Fitting a nanobody to a charged helical surface on a DUF1904 protein

A surface that mixes opposite charges with nonpolar patches poses an awkward chemical problem. Charged groups give up water reluctantly, so a binder that covers them has to offer suitable partners while also fitting the greasy parts between them. The site considered here, a mostly helical face of a DUF1904 domain-containing protein, is such a surface, and the binder is a nanobody.

Target sequence: MPHIVFRGITTEQLKHISKPLVEELAEICECGTDNFTLELPSSTFVFNGEEIEAFPLIEVKWFERGQEIRNRFAKAITTYVMDFGLPEVEVVFTVFTESAYYINGKHCAS

Starting nanobody: DVQLQESGGGLVQAGGSLRLSCAASGSVDDFLAMGWWRQAPGKEREFVARIDDEGYTFLADSVKGRFTISIDSAENTLALQMNRLKPEDTAVYYCFAVDDRSYWGQGTQVTVSS

Backbone model:
């Protein structure tokens, strides 16, 4: 159940790429597209006491699938986001622990 | 600076085939990925296909099974083979490439008549 958090892009940009992006990521993971959640929170970037222009910072929260799949995920996300002409796209992965992930009060560990 | 130039567009009857090519001023083997987007009149650009530097390909669901994307290193071109064309495939087709920047061609028209 990948949960992908986007920062440094607009709602319109995310909506534009969301369908082909999720279709590609689902193919990489060999799962259904209904396993993906895309989120665009409001954020303010601050550097040296000043608000600065946001840059693309994408966080993928998921259950681990190994380095090879991770590389393909990061590459896919990067290529879609760079189509907006952005010079640097950062993608970070955070791994869920199954016993720490709950749906309706029940954790995902077997 | 990288320049991309599409060719191979034209008018074709439904059910027909076309092969698009994209020539790059730099080496096609040096990009992180190359691919195709298309834009029909009055619509936003729509993803069609991508091939990356490890040879992995991805095609939009609307064209899977009909289109094939490939790189020809000897000709230094990206190709899109389009089979079983439908009127809905009518659009301007844009080549793109990505390394530490993105590059776009000027587009080639594909028109599919019924």
């Amino acid at each position: 159940m990948p949960h992908i958090v986007f920062r440094g892009i607009t709602t319109e940009q995310l909506k534009h790429i969301s369908k082909p992006l999720v279709e590609e990521l689902a193919e990489i993971c060999e799962c259904g597209t209904d396993n993906f959640t895309l989120e665009l929170p409001s954020s303010t970037f601050v550097f040296n006491g000043e608000e600065i222009e946001a840059f693309p910072l994408i966080e993928v929260k998921w259950f681990e699938r190994g380095q090879e799949i991770r590389n393909r995920f990061a590459k896919a996300i990067t290529t879609y986001v760079m189509d907006f002409g952005l010079p640097e796209v950062e993608v970070v992965f955070t791994v869920f622990t199954e016993s720490a992930y709950y749906i309706n009060g029940k954790h995902c560990a077997s | 600076d990288v320049q991309l130039q599409e060719s191979g567009g034209g008018l074709v009857q439904a059910g027909g085939s076309l092969r698009l090519s994209c020539a790059a001023s730099g080496s096609v083997d040096d990009f992180l990925a190359m691919g195709w987007w298309r834009q029909a009149p009055g619509k936003e650009r729509e993803f069609v296909a991508r091939i990356d530097d490890e040879g992995y390909t991805f095609l939009a669901d609307s064209v899977k099974g009909r289109f094939t994307i490939s790189i020809d290193s000897a000709e230094n071109t990206l190709a899109l083979q389009m089979n079983r064309l439908k009127p809905e495939d009518t659009a301007v087709y844009y080549c793109f490439a990505v390394d530490d920047r993105s590059y776009w061609g000027q587009g080639t028209q594909v028109t599919v008549s019924s």

Residues are numbered sequentially along each chain, without an antibody numbering scheme. All structures and outcomes here are computed, with the effect of each replacement judged from a predicted interface and never measured. Each variant is built on and compared with the baseline, the best design up to that point.

In the starting model, the nanobody's CDR2 loop meets much of the target's charge. Its D52, D53 and E54 form salt bridges with target K75, while its R50 pairs with target E24 and its framework K64 with target E27. Framework residues W37 and F47 lie against target H16, P20 and Y80, and CDR3 reaches target M82.

The replacement Y56R, in CDR2, gives a large predicted loss. The tyrosine rests against target R72, and the variant has no reliable modelled pose. An aromatic ring is a good neighbour for the flat, positive end of an arginine. Substituting a second arginine probably trades that packing for repulsion, even with target E68 nearby.

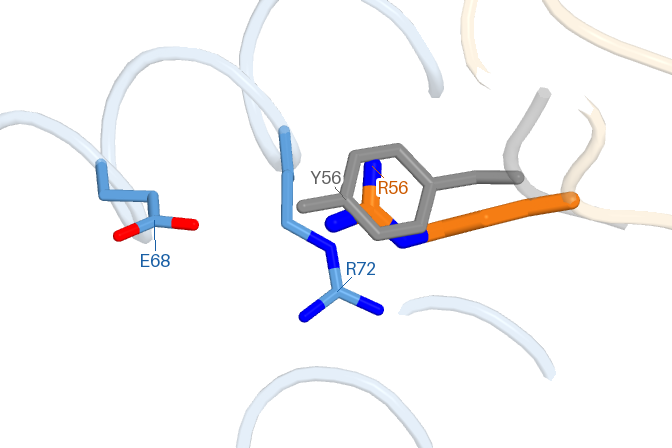
Y56R is shown near target E68 and R72, with the old side chain in gray, the new one in orange and target residues in blue. Each close-up shows one of several predicted models, with close polar atoms joined by dashes; the description keeps to bonds found in a majority of the models.

F58D, also in CDR2, is predicted to diminish binding sharply. The phenylalanine lies across target E23, E24 and E27, whose side chains have nonpolar stems beneath their charged tips. With aspartate, the complex cannot be modelled with confidence. The likely reason is that a broad packing surface disappears and a negative charge arrives among three others.

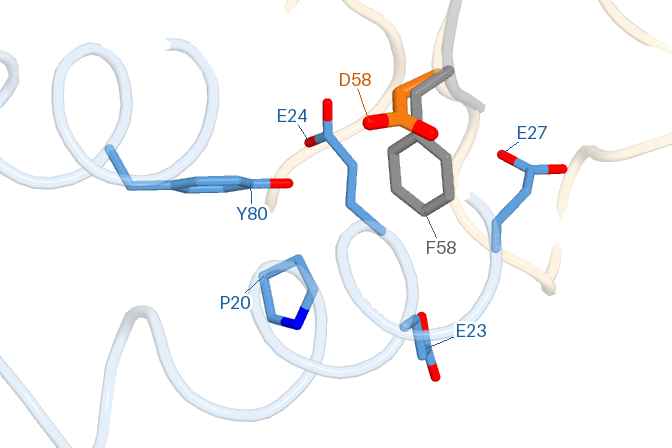
F58D is laid onto the earlier design's pose, beside target P20, E23, E24, E27 and Y80.

With R50E, the predicted loss is again large. In the baseline, this CDR2 arginine forms a salt bridge with target E24, hydrogen bonds to T79, and packs against T79 and Y80. No dependable pose emerges for the glutamate, which would presumably repel the residue that arginine attracts.

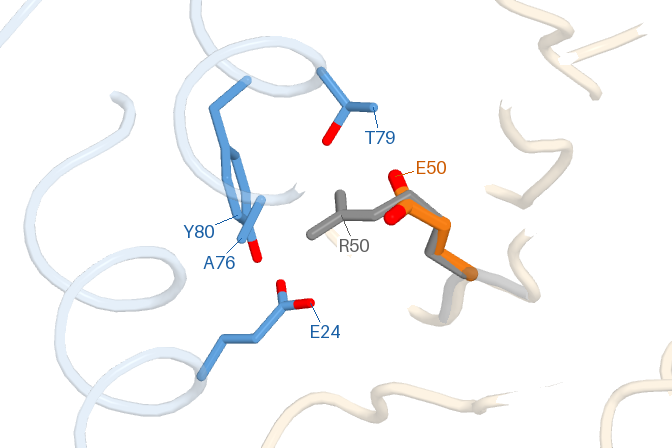
R50E is superimposed on the earlier design's pose, with target E24, A76, T79 and Y80.

Tyrosine at the same position, R50Y, also brings a steep predicted loss. The placement of the nanobody becomes uncertain, so no new contacts can be trusted. A tyrosine could in principle pack against target Y80 and donate a hydrogen bond, but it cannot form a salt bridge with E24, and its rigid ring may fit poorly.

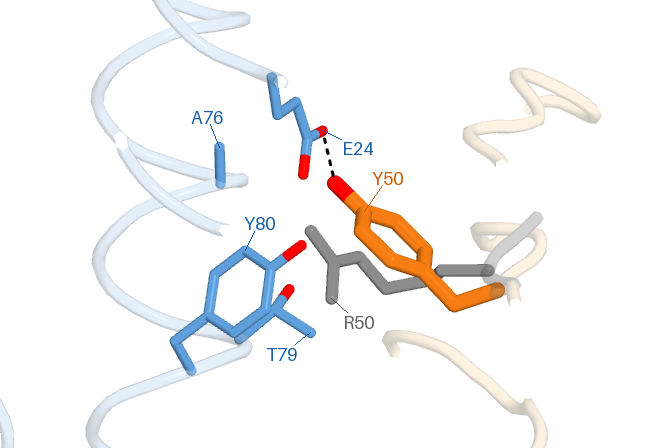
R50Y is shown with target E24, A76, T79 and Y80.

The next variant combines R50K with V98T in CDR3, and it is predicted to boost binding. Lysine keeps the salt bridge to target E24, the hydrogen bond to T79 and the packing on Y80, though it no longer packs on T79. Threonine, similar in shape to valine, still lies against target M82 and adds a hydrogen bond to D83 through its hydroxyl. This comparison cannot divide the credit between the two replacements. Both enter the baseline.

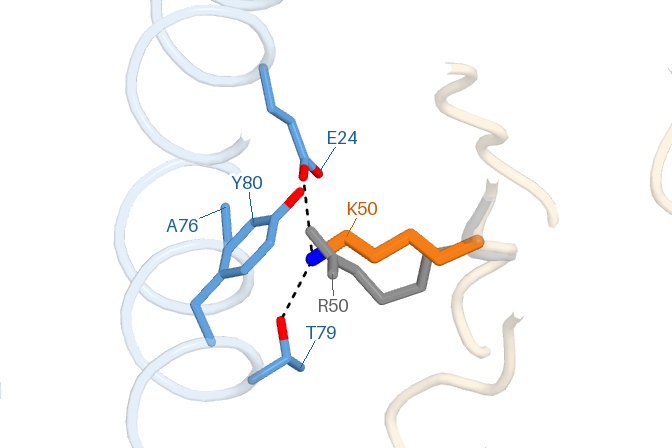
R50K is shown with target E24, A76, T79 and Y80.

D99A, in CDR3, yields a predicted gain and is carried forward. Both aspartate and alanine only graze target M82. Elsewhere, binder Y56 gains a hydrogen bond to target E68, while the bonds from binder T98 to D83 and from binder S102 to the M82 backbone disappear. These contacts do not explain the gain. Removing a negative charge from a loop that approaches target D83 may help, or the loop may simply settle differently.

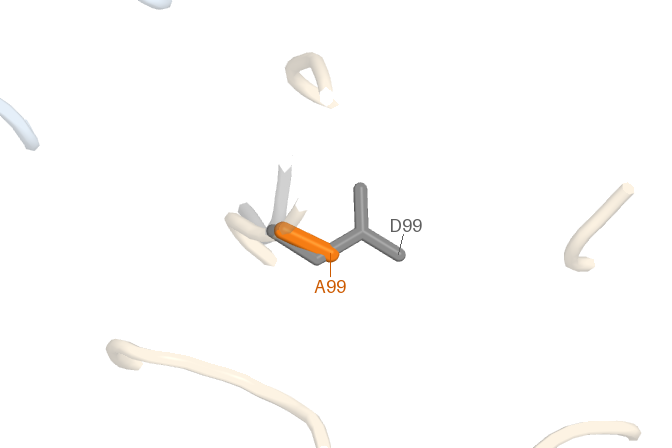
D99A is shown alone, with no target residue close enough to be drawn.

In CDR1, L32Y is predicted to diminish binding. Leucine packs on target K75 and T78, whereas tyrosine keeps only K75. Binder W37 gains a hydrogen bond to target D83, and binder F58 and S102 pick up packing on P20 and M82, but the bond from binder Y56 to E68 is lost. The larger ring may fit poorly and nudge the whole interface. Leucine stays.

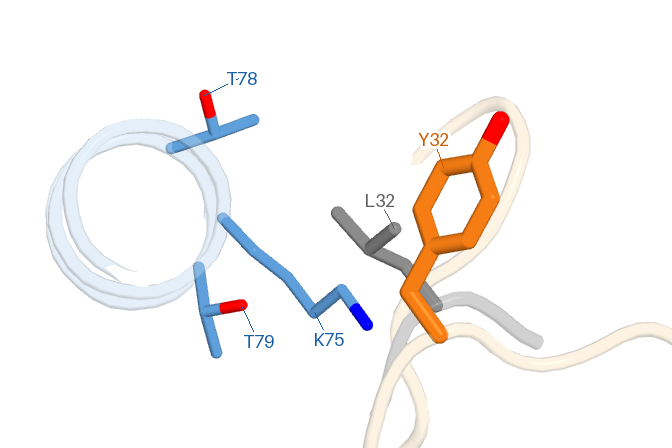
L32Y is shown beside target K75, T78 and T79.

A predicted gain follows from R101S in CDR3, and the serine joins the baseline. Like the arginine before it, it hardly reaches target M82, so direct contacts offer no explanation. One possibility is that a small side chain is easier to accommodate at this edge than a long, charged one.

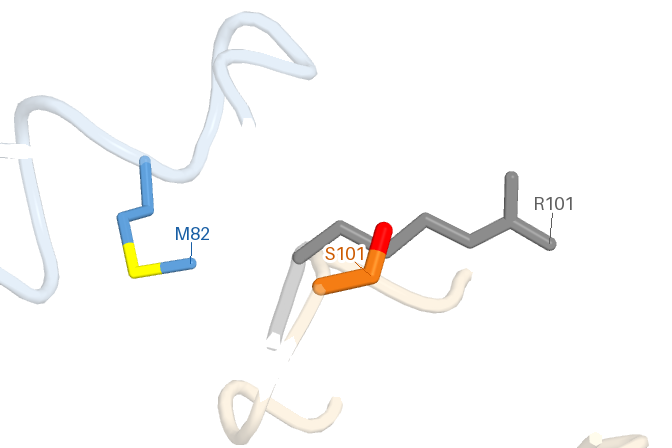
R101S is shown near target M82.

F58R produces a large predicted loss. On charge alone, arginine looks like a match for target E23, E24 and E27, yet replacing the ring that packs on them leaves no convincing pose. Since aspartate fares badly here too, the position seems to depend on the shape and nonpolar surface of phenylalanine. An acidic patch does not automatically call for a basic partner.

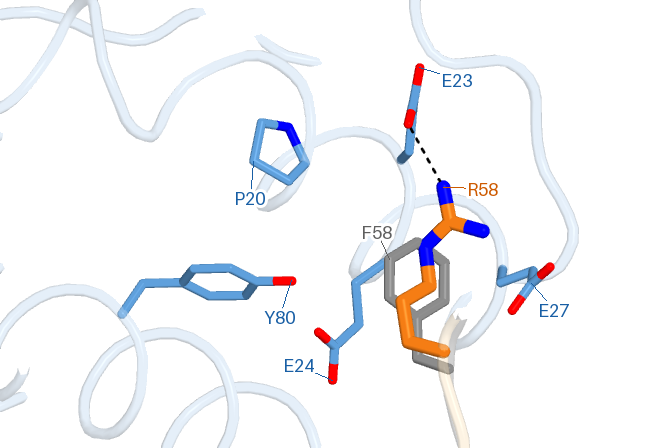
F58R is shown among target P20, E23, E24, E27 and Y80.

For D53Y in CDR2, the outcome is a predicted loss. The aspartate's salt bridge with target K75 gives way to packing of the ring against that lysine. Binder L32 and S102 gain packing on target T78 and D83, while binder E44 loses its hydrogen bond to H16. Charge pairing seems to be worth more here than the added packing, even with two other acidic residues close by.

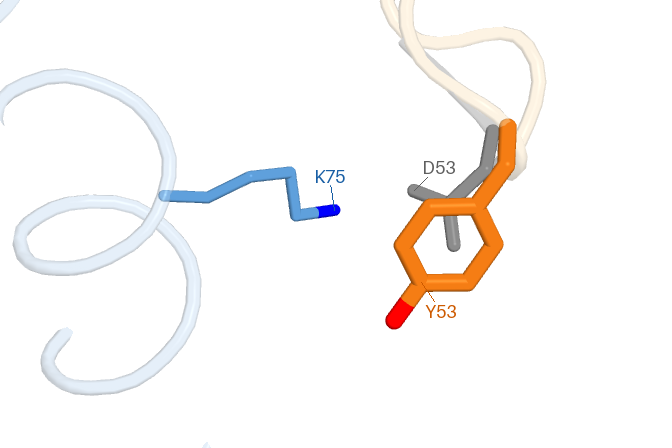
D53Y is shown beside target K75.

Restoring the original arginine with K50R is predicted to diminish binding. In the current baseline, lysine pairs with target E24 and packs on Y80. Arginine does both and adds a hydrogen bond and packing with T79, so the contacts do not account for the loss. The slimmer lysine may fit more comfortably. This variant isolates position 50 and favors lysine in the present background, though it says nothing about the separate value of V98T.

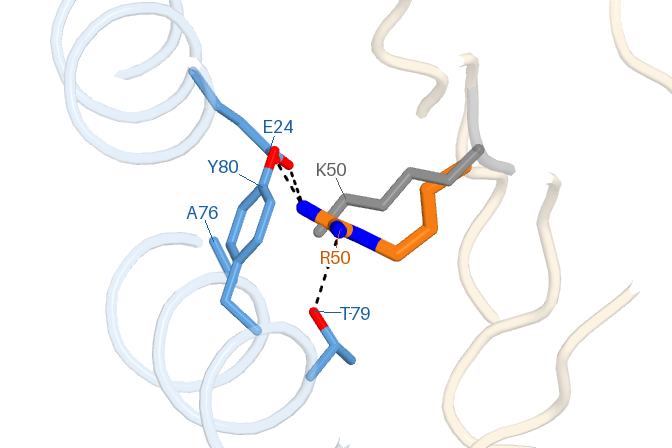
K50R is shown with target E24, A76, T79 and Y80.

K50M leads to a heavy predicted loss. Methionine resembles lysine in length and flexibility and might still reach target Y80, but it has no charge to offer E24, and the modelled pose becomes unreliable. Together with the glutamate and tyrosine variants, this points to a need for positive charge at position 50.

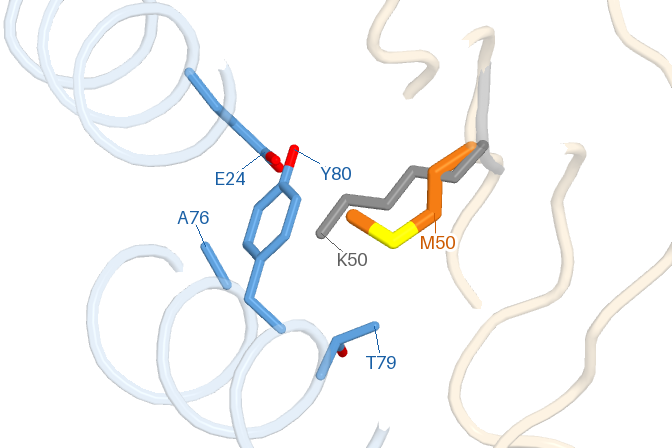
K50M is placed on the earlier design's pose, with target E24, A76, T79 and Y80.

S101G leaves predicted binding essentially unchanged, and the baseline keeps its serine. Neither residue does more than brush target M82. The neighbouring binder S102 gains packing on target D83 and a hydrogen bond to the G85 backbone, without evident benefit. Serine and glycine doing equally well fits the idea that a small residue is enough here.

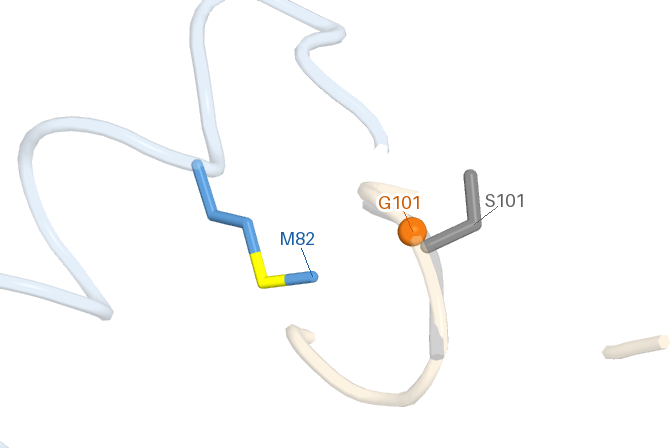
S101G is shown near target M82.

The CDR2 replacement E54Y results in a predicted loss. Glutamate forms a salt bridge with target K75, whereas tyrosine makes only glancing contact with it, and binder Y56 also loses its hydrogen bond to target E68. As at position 53, a ring appears to be a poor substitute for a negative charge facing this lysine.

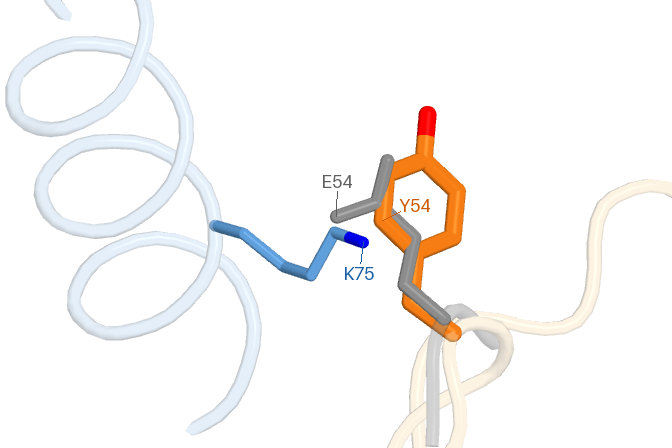
E54Y is shown beside target K75.

S102G, in CDR3, is predicted to boost binding and becomes part of the baseline. Serine only skims target M82, D83 and G85, while glycine makes a backbone-to-backbone hydrogen bond with M82. Binder S101 and W104 also gain hydrogen bonds to the backbones of target G85 and D83. Binder L32 gains packing on target T78, and binder E44 loses its bond to H16. Having no side chain and greater backbone freedom, glycine plausibly lets the loop lie closer to the end of the target helix.

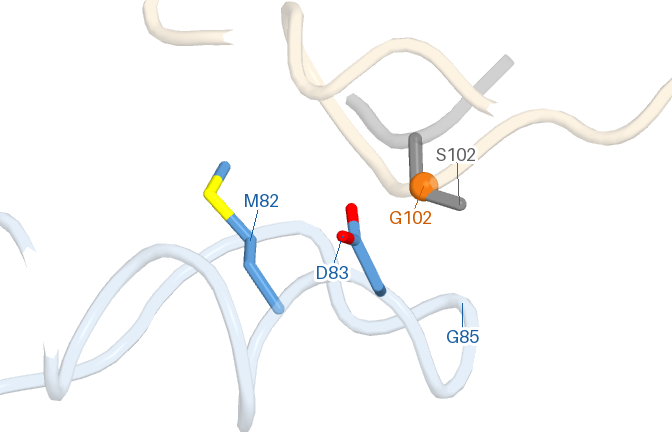
S102G is shown with target M82, D83 and G85.

On this baseline, L32Y once more gives a predicted loss. Leucine packs on target K75 and T78, while tyrosine now holds no consistent contact with the target. The same outcome in two backgrounds strengthens the inference that the smaller, branched side chain suits this spot.

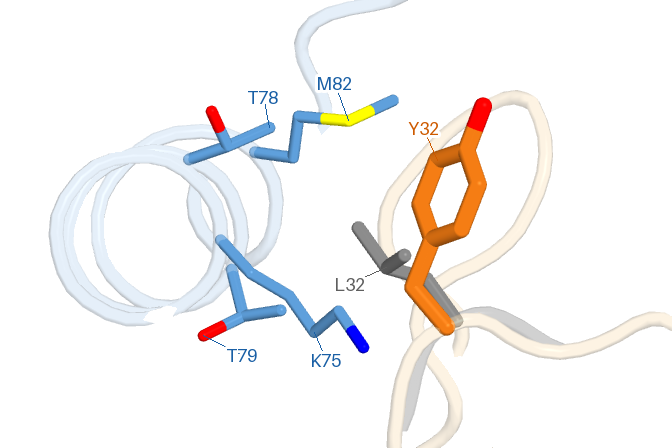
L32Y is shown near target K75, T78, T79 and M82.

The best design overall carries R50K, V98T, D99A, R101S and S102G. It shows a large predicted gain over the starting nanobody, and its interface is modelled with confidence.

Final nanobody: DVQLQESGGGLVQAGGSLRLSCAASGSVDDFLAMGWWRQAPGKEREFVAKIDDEGYTFLADSVKGRFTISIDSAENTLALQMNRLKPEDTAVYYCFATADSGYWGQGTQVTVSS

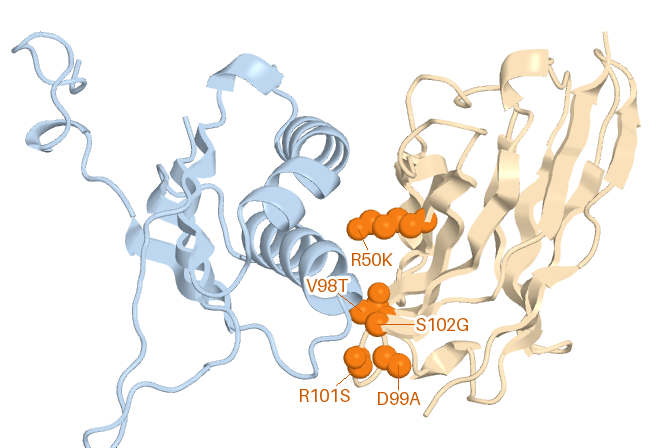
The whole final complex is shown with the target in pale blue, the binder in pale orange and the side chains that differ from the start as orange spheres.

For this target, the predictions favor a binder whose CDR2 matches both charge and shape. Position 50 needs a positive side chain facing target E24, preferably lysine. Acidic residues at 53 and 54 pair with target K75, joined by the untested D52. Aromatic rings at 56 and 58 pack on target R72 and on the E23, E24 and E27 patch. Leucine at 32 fits against target K75 and T78, while framework W37 and F47, also untested, cover P20 and Y80.

In CDR3, the predictions favor small, uncharged residues: alanine at 99, serine or glycine at 101, and glycine at 102, with the loop hydrogen bonding to the target backbone from M82 to L86. Binder T98 packs on target T79 and M82 and bonds to D83 in the final model, although its own contribution is not isolated. The changes to avoid are removing the positive charge at 50, putting charged residues in place of the rings at 56 and 58, and crowding target K75 with tyrosine at 32, 53 or 54.